# Side-chain requirements at a nanobody interface with a DUF3303 protein

The site considered here, on a DUF3303 domain-containing protein from Burkholderiales, poses a problem of mixed chemistry. A helical surface of alanine, leucine and aromatic side chains, interrupted by a lysine, adjoins strands and loops rich in polar groups. A binder must cover the nonpolar surface while compensating any polar groups that it shields from water.

Target sequence: MLFLLTNRTRAGLGAAQFGELAALAKAFYAAIPPGVEIRGEFAALDRTHNYTLLEAPDLETVQRIQAPFAPYTETTIVAVQEISGWTAS

Starting nanobody sequence: QVQLVESGGSLVQPGGSLRLSCAASGRTSIIITIGWFRQAPGKEREFVAAISWRGGSTNYADSAKGRFTLSRDNTKNTVYLQMNSLKPDDTAVYYCAASLFGFRPDLIELYAYWGQGTQVTVSS

Co-folded model of the target and the binder:
């Protein structure tokens, strides 16, 4: 299944919290769970949000991945599908 | 995961120019932002400039604005810092760093990957 994650940092974070966030992200990329694939990552040009297009087996897996980040980011998770606007599949 | 290698640091006269390179290797697809930081002797590492890895968005510290320009060669996974009108105060070890985030590119704490540094010396 394909999921779109929209992230923004919580207000009031200090240097220590940003360091913890960076370490969590580094650890995730070092050991991506089985059945999970990053299909795309995007940053808003106004720097307000990040977007991650994630392949995962189910919503519970995505929620488990996101849970450690909750103290640092506001995240929404939406199940999505790819659309081919003018090409029949 | 991600390796960064800086090059191009040297000794130059005041008013001179240098171009620093940051070559990224490994799993470069996870990079969102490349930043340049510098550390003068006895000082903390400070933000110089940052560029989005895939976009053209740039940020410059006040000390760099108008003198330094970032660019990226998409074919070589390399970011360049063109430094013009160099001053003795620009003397430092310059570090290239990668962040997994697009926000607050000035925040050193968000950078998870770092190069070894390249020495820039501006002396008459």
């Amino acid at each position: 299944m394909l999921f779109l994650l929209t992230n923004r940092t919580r207000a009031g974070l200090g240097a220590a919290q940003f360091g913890e966030l960076a370490a969590l992200a580094k650890a995730f990329y070092a050991a991506i769970p089985p059945g999970v694939e990053i299909r795309g990552e995007f940053a808003a040009l106004d720097r307000t949000h990040n977007y991650t297009l994630l392949e995962a087996p189910d919503l519970e897996t995505v929620q488990r991945i996101q849970a450690p980040f909750a103290p640092y980011t506001e995240t929404t998770i939406v199940a999505v599908q790819e659309i081919s606007g003018w090409t029949a599949s | 995961q991600v390796q960064l290698v800086e090059s191009g640091g040297s000794l130059v006269q005041p008013g001179g120019s240098l171009r620093l390179s940051c070559a990224a290797s490994g799993r470069t697809s996870i990079i969102i932002t490349i930043g340049w930081f510098r550390q003068a002797p006895g000082k903390e590492r400070e933000f110089v400039a940052a560029i989005s890895w895939r976009g053209g968005s740039t940020n410059y510290a006040d000390s760099a604005k108008g003198r330094f320009t970032l660019s990226r060669d998409n074919t070589k996974n390399t970011v360049y810092l063109q430094m013009n009108s160099l001053k003795p105060d620009d003397t430092a070890v310059y570090y290239c760093a990668a962040s997994l985030f697009g926000f607050r590119p000035d925040l050193i704490e968000l950078y998870a990957y770092w190069g070894q540094g390249t020495q820039v010396t501006v002396s008459s």

Residues are numbered sequentially along each chain, without an antibody numbering scheme. None of these binders has been made or assayed, and all structures and binding effects are predictions. Each design carries a mutation chosen by a script and is compared with the best design so far, the incumbent, which is initially the starting nanobody.

## 1. L110Y

The binder's Leu110, in CDR3, packs against Phe18 on the target's helical surface. With tyrosine in its place, the modelled interface deteriorates sharply. No reliable pose emerges, so the new contacts are unknown, but a rigid ring bearing a hydroxyl may need more room than this position offers.

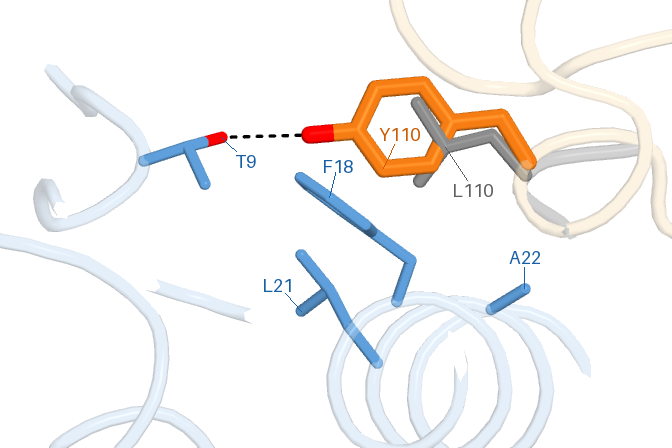
L110Y near target Thr9, Phe18, Leu21 and Ala22, with the old side chain in gray, the new one in orange and target residues in blue. Here and below, any dashes link polar atoms that lie close in one sampled model; the text counts only contacts that most of the models share.

## 2. L100D

Leu100 of CDR3 lies against the target's Ala25, Lys26 and Tyr29. Aspartate here causes a large deterioration of the modelled interface and leaves the binding geometry uncertain. Although a carboxylate could in principle pair with Lys26, the cost of dehydrating it against a largely nonpolar patch probably dominates.

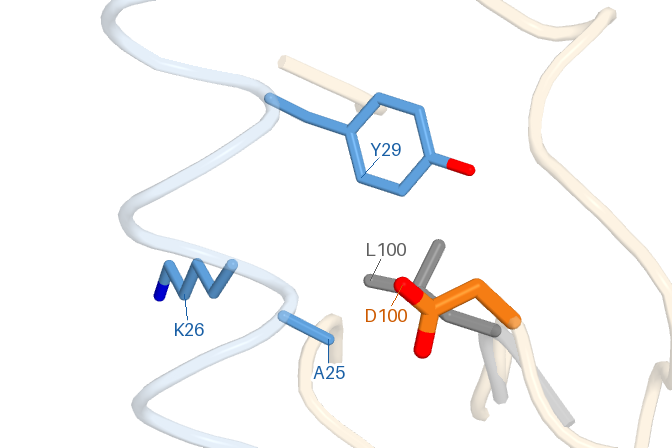
L100D laid onto the earlier design's pose, with target Ala25, Lys26 and Tyr29.

## 3. L110F

Phenylalanine now replaces the binder's Leu110, the neighbour of target Phe18. The modelled interface deteriorates severely, and the nanobody has no dependable placement. Since phenylalanine lacks the hydroxyl of tyrosine, their shared bulky ring is the likelier cause of both results.

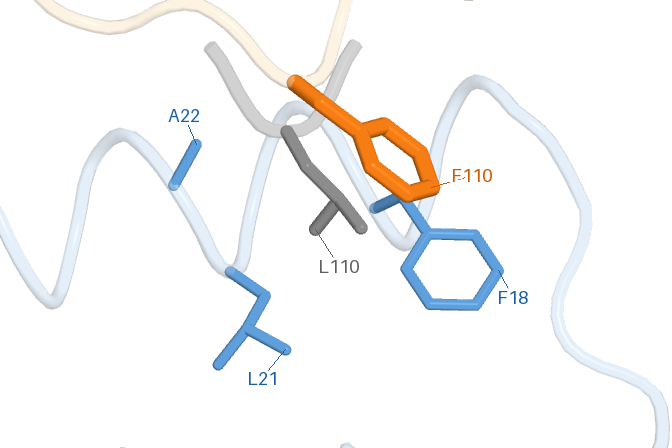
L110F with target Phe18, Leu21 and Ala22.

## 4. I32T

In CDR1, Ile32 only grazes the target's Glu41. Substituting threonine leaves the modelled interface essentially unchanged, and the incumbent stays. The smaller, more polar residue makes no lasting contact with the target, suggesting that the original one contributes little.

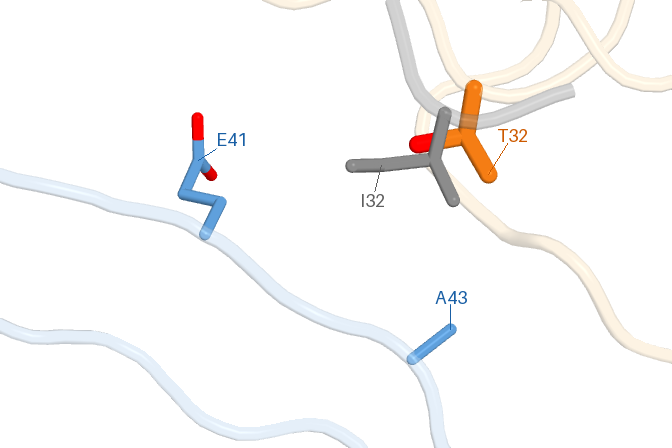
I32T with target Glu41 and Ala43.

## 5. P105W

Pro105 of CDR3 rests on Arg47, in a target loop. When it becomes tryptophan, the modelled interface neither improves nor deteriorates appreciably. An indole can stack on a guanidinium group, but this one merely brushes Arg47, so its extra surface apparently goes unused.

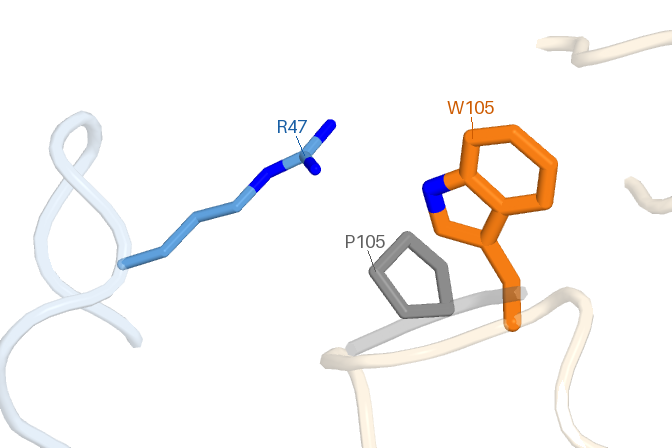
P105W with target Arg47.

## 6. I32L

The binder's Ile32, in marginal contact with target Glu41, is exchanged for its isomer leucine. The modelled interface is about as good as before. Like threonine, leucine has no persistent partner on the target, consistent with a peripheral position that tolerates changes in branching and polarity.

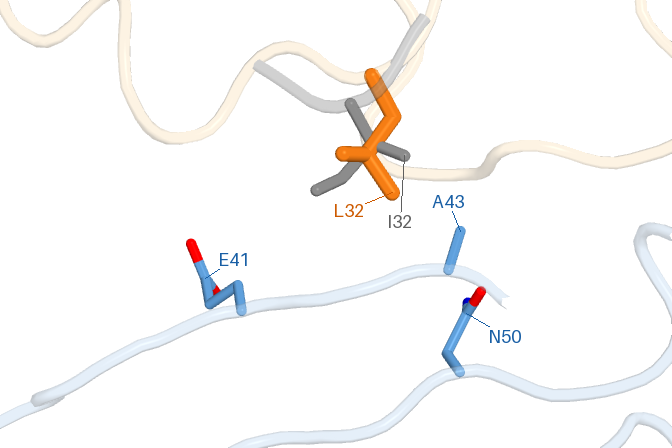
I32L with target Glu41, Ala43 and Asn50.

## 7. T58S

Thr58 of CDR2 sits just within reach of the target's Arg47. Removing its methyl group to give serine makes little difference to the modelled interface. Ser58 keeps no regular contact with the target, and the interaction it gives up is probably too faint to matter.

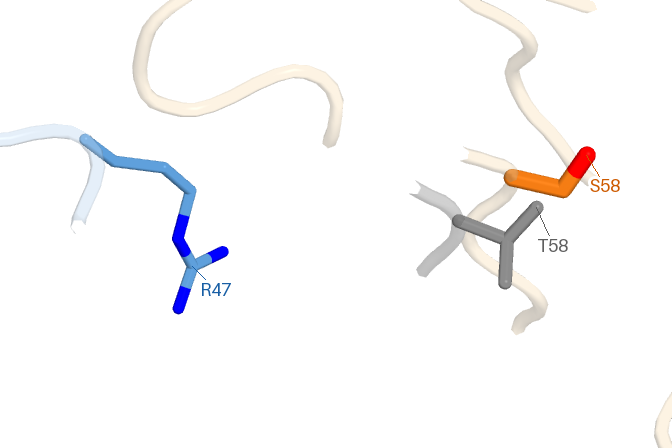
T58S with target Arg47.

## 8. Y113R

Tyr113, at the end of CDR3, packs against the target's Lys26. On mutation to arginine, the modelled interface deteriorates markedly, and no pose can be assigned with confidence. An aromatic ring suits both the methylene chain and the charge of lysine, whereas arginine plausibly sacrifices that packing and adds repulsion.

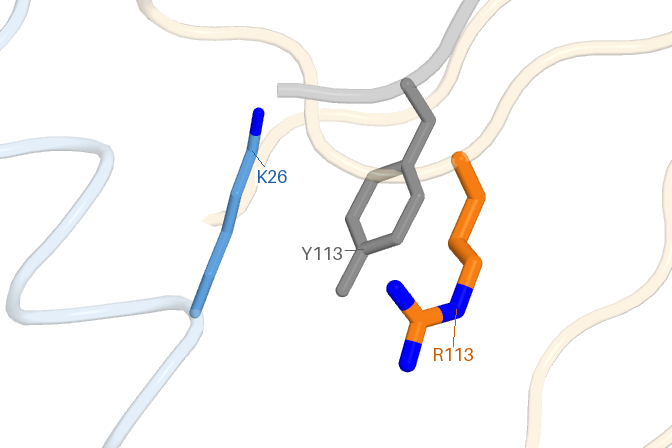
Y113R with target Lys26.

## 9. F101H

The ring of Phe101, in CDR3, covers the target's Leu21, Ala22 and Ala25. With histidine, the modelled interface deteriorates. The pose is too uncertain to yield contacts, but a smaller ring with polar nitrogens is presumably a poorer match for these hydrocarbon side chains.

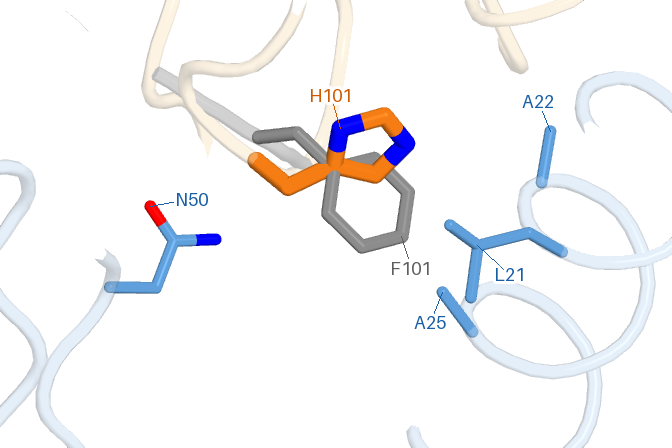
F101H with target Leu21, Ala22, Ala25 and Asn50.

## 10. S57T

Ser57 of CDR2 lightly touches Leu45 in a target loop. The modelled interface holds steady when threonine is substituted. Thr57 skims target Arg47 instead, and trading one weak contact for another seems to offer no advantage. The starting nanobody remains the incumbent.

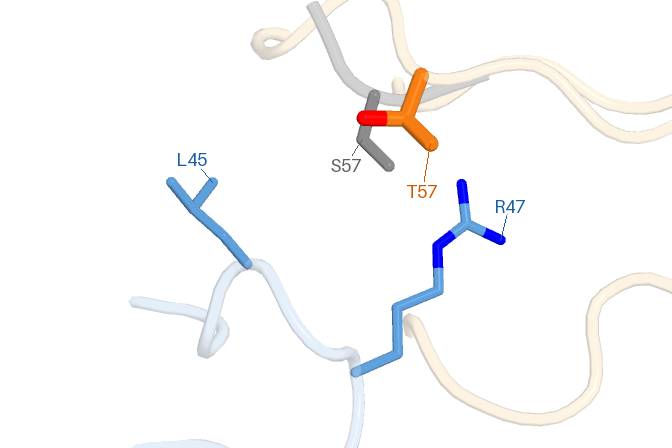
S57T with target Leu45 and Arg47.

## 11. L110M

Methionine is introduced at binder position 110, where leucine packs against target Phe18. The modelled interface improves, and this design becomes the incumbent.

Met110 still lies on Phe18, but hydrogen bonds appear elsewhere: from binder Thr33 to target Arg47, from binder Ser57 to the backbone of target Leu45, and from the backbone of binder Gly102 to target Asn50. The binder's Phe101 loses contact with target Ala22, as does its Glu109 with target Phe18. An unbranched, flexible side chain may let the nanobody settle in a way that leucine and the aromatic rings obstruct.

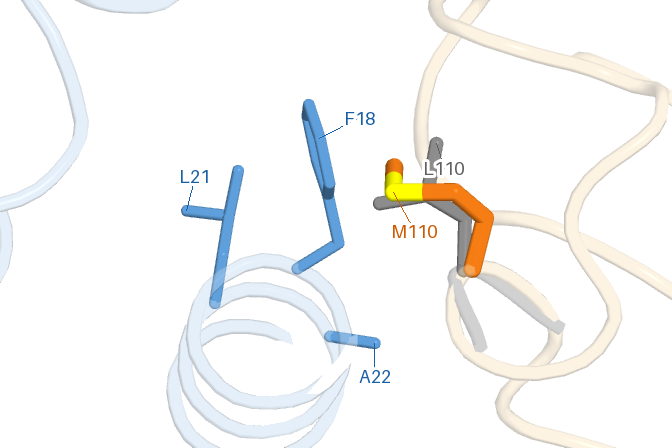
L110M with target Phe18, Leu21 and Ala22.

## 12. M110A

The newly installed Met110, packed on target Phe18, is shortened to alanine. Again the modelled interface improves, and Ala110 is carried forward.

Alanine itself only just reaches target Ala22. However, the binder's Phe101 now packs on target Phe18 and Ala22 while leaving Ala25, and its Ser57 packs on target Leu45. Binder Ala112 gives up both its packing and its backbone hydrogen bond with target Lys26. Taken together, the variants at position 110 suggest that leaving room for neighbouring residues is worth more than direct contact.

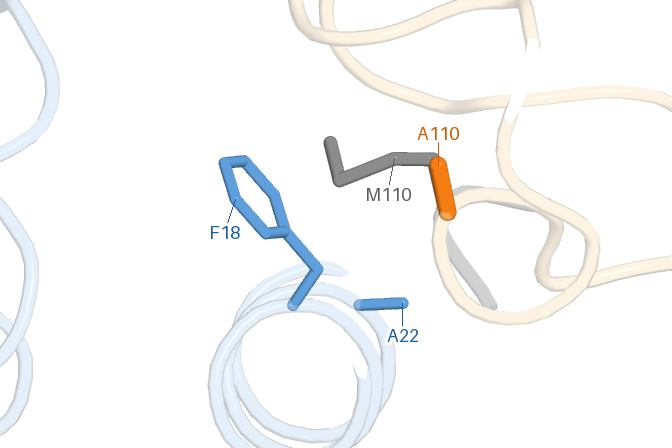
M110A with target Phe18 and Ala22.

## 13. I30Y

Ile30 of CDR1 packs against the target's Tyr29. Placing a tyrosine here has no clear effect on the modelled interface, so isoleucine is retained. Tyr30 preserves the contact, and binder Ala112 regains its packing on target Lys26. Either an aliphatic or an aromatic surface appears adequate beside Tyr29.

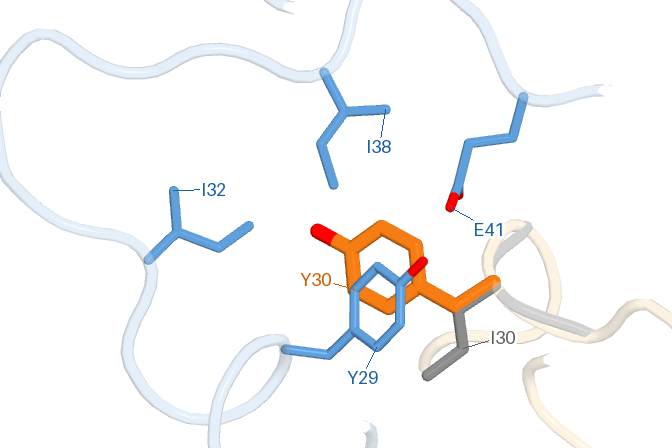
I30Y with target Tyr29, Ile32, Ile38 and Glu41.

## 14. L107G

Leu107 is another CDR3 residue lying against target Phe18. Reduced to glycine, it gives a design whose modelled interface deteriorates. Gly107 has no stable contact with the target, so the likely cost is lost hydrophobic cover, perhaps compounded by a more mobile loop. The benefit of a small residue at position 110 does not extend to this neighbour.

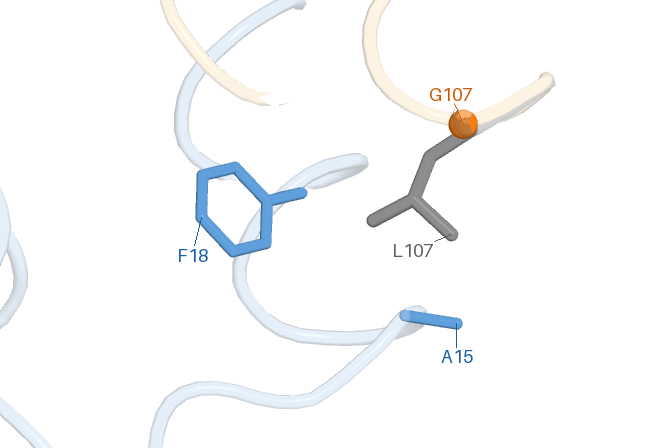
L107G with target Ala15 and Phe18.

## 15. F103I

In the incumbent, Phe103 of CDR3 packs among the target's Arg8, Thr9, Thr48, His49 and Asn50, where strands meet a loop. Isoleucine makes the modelled interface deteriorate substantially.

Ile103 keeps target Thr9 but otherwise shifts to Phe18 and Arg47. Binder Ala112 recovers its packing and hydrogen bond with target Lys26, yet the binder's Arg27, Thr33 and Ser57 lose their respective hydrogen bonds to the target's Tyr29 backbone, Arg47 and Leu45 backbone. Hydrophobicity alone seems insufficient, and the flat ring may fix the orientation of the whole nanobody.

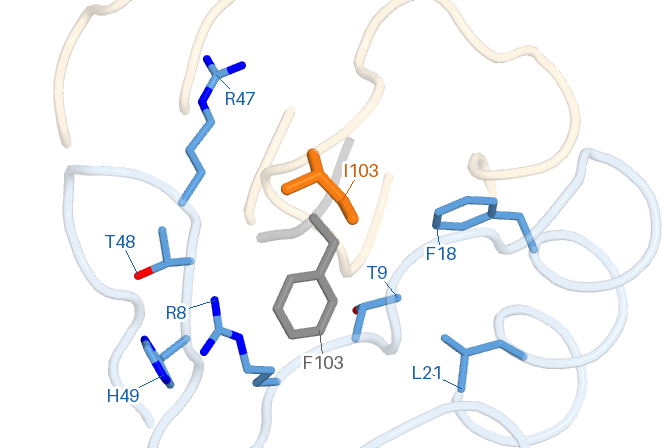
F103I with target Arg8, Thr9, Phe18, Leu21, Arg47, Thr48 and His49.

## 16. F101H

Histidine is tried at binder position 101 in the Ala110 background, where Phe101 contacts target Phe18, Leu21 and Ala22. This time the deterioration of the modelled interface is large.

His101 retains Leu21 and Ala22 but not Phe18. Its backbone hydrogen-bonds to target Asn50, while that of binder Gly102 ceases to do so, and binder Phe103 picks up target Phe18 and Leu21. The loop appears to rearrange around a ring too polar to replace phenylalanine on this patch.

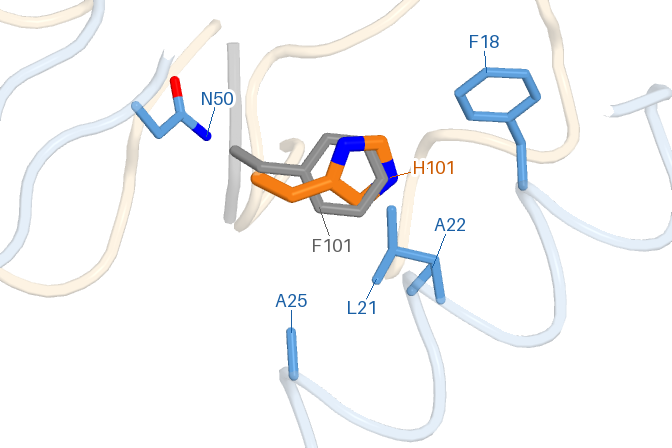
F101H with target Phe18, Leu21, Ala22, Ala25 and Asn50.

## 17. N59D

Asn59 of CDR2 forms a hydrogen bond with the target's Arg47. After mutation to aspartate, the modelled interface is roughly level with the incumbent's, and asparagine stays. Asp59 makes a salt bridge with Arg47, but the backbone of binder Gly102 loses its hydrogen bond to the same arginine. The gain and loss may simply cancel.

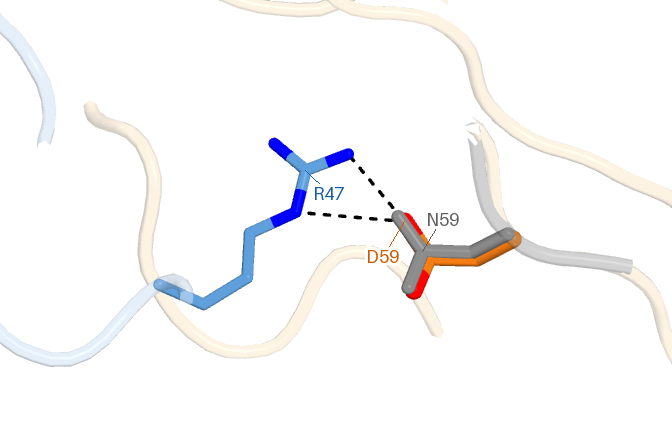
N59D with target Arg47.

## 18. F103Q

Glutamine replaces the binder's Phe103, which contacts target Arg8, Thr9 and the stretch from Thr48 to Asn50. The modelled interface deteriorates greatly.

Gln103 packs only on target Phe18. Binder Leu107 gains contact with target Ala15, and the backbone of binder Ala112 bonds to target Lys26, but the hydrogen bonds from binder Arg27, Thr33 and Ser57 disappear, as they do with isoleucine. That such different substitutes cause the same losses points to the shape of the ring, even in these polar surroundings.

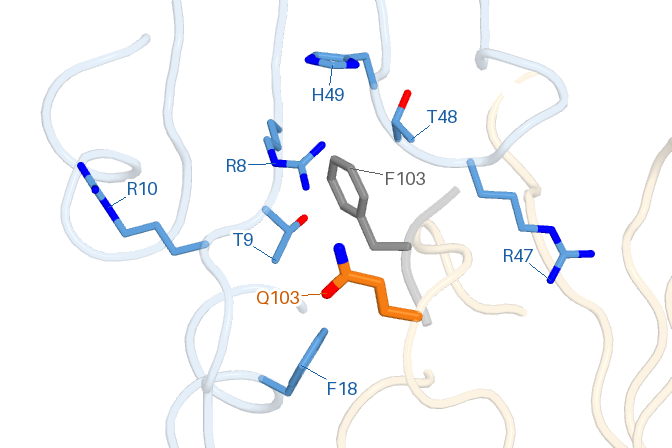
F103Q with target Arg8, Thr9, Arg10, Phe18, Arg47, Thr48 and His49.

## 19. F101L

Leucine takes the place of the binder's Phe101, which spans target Phe18, Leu21 and Ala22. The result is a modelled interface that deteriorates relative to the incumbent.

Leu101 reaches Leu21 and Ala22 but misses Phe18. Binder Ser57 no longer packs on target Leu45, and the backbone of binder Gly102 loses its hydrogen bonds to target Arg47 and Asn50. Considered alongside histidine, this suggests that the position needs both the size and the nonpolar character of phenylalanine.

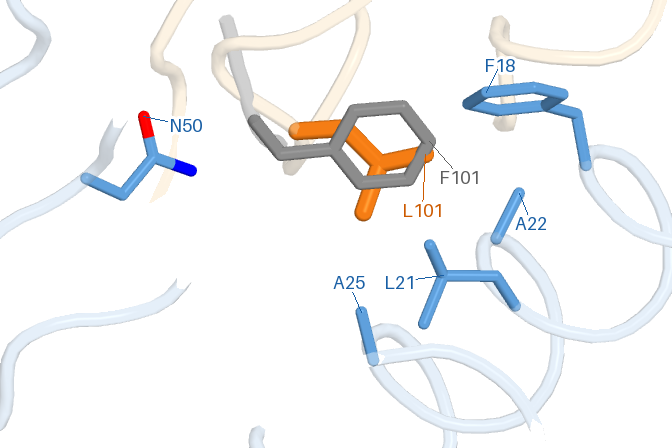
F101L with target Phe18, Leu21, Ala22, Ala25 and Asn50.

## The resulting design and what the target favors

The best design overall is design 12, which differs from the start only by L110A, reached by way of methionine. Its modelled interface is greatly improved over the starting one, although the predicted complex is of only moderate confidence.

Final nanobody sequence: QVQLVESGGSLVQPGGSLRLSCAASGRTSIIITIGWFRQAPGKEREFVAAISWRGGSTNYADSAKGRFTLSRDNTKNTVYLQMNSLKPDDTAVYYCAASLFGFRPDLIEAYAYWGQGTQVTVSS

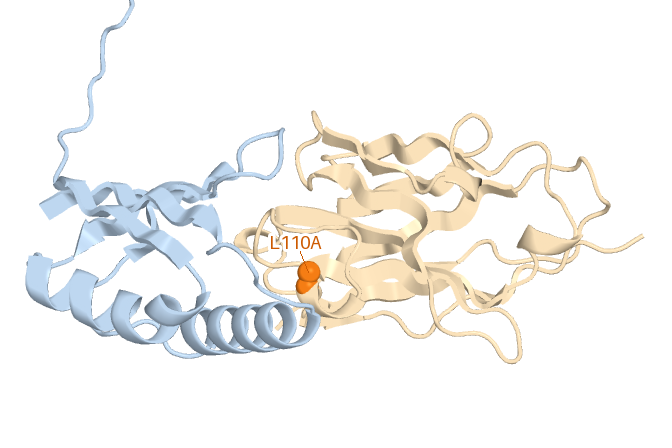
The final complex, with the target in pale blue, the binder in pale orange and the side chain that differs from the start as orange spheres.

The predictions favor an interface carried by hydrophobic and aromatic residues of CDR3. Phenylalanine is preferred at binder position 101, over target Phe18, Leu21 and Ala22, and at position 103, between the target's strands and its Thr48–His49 loop. Leu107 covers target Phe18, Leu100 meets target Ala25, Lys26 and Tyr29, and Tyr113 lies against target Lys26. Position 110 does best with alanine, probably because it leaves space for this arrangement.

Around that core, the model places hydrogen bonds from the binder's Thr33, Asn59 and Gly102 backbone to target Arg47, from the same Gly102 backbone to target Asn50, and from binder Arg27 and Ser57 to the target's main chain. The mutations tried at binder positions 30, 32, 57, 58, 59 and 105 are tolerated without evident benefit. The predictions disfavor aromatic bulk at 110, a negative charge at 100, a positive charge at 113, removal of the side chain at 107, and smaller or more polar replacements for the phenylalanines at 101 and 103.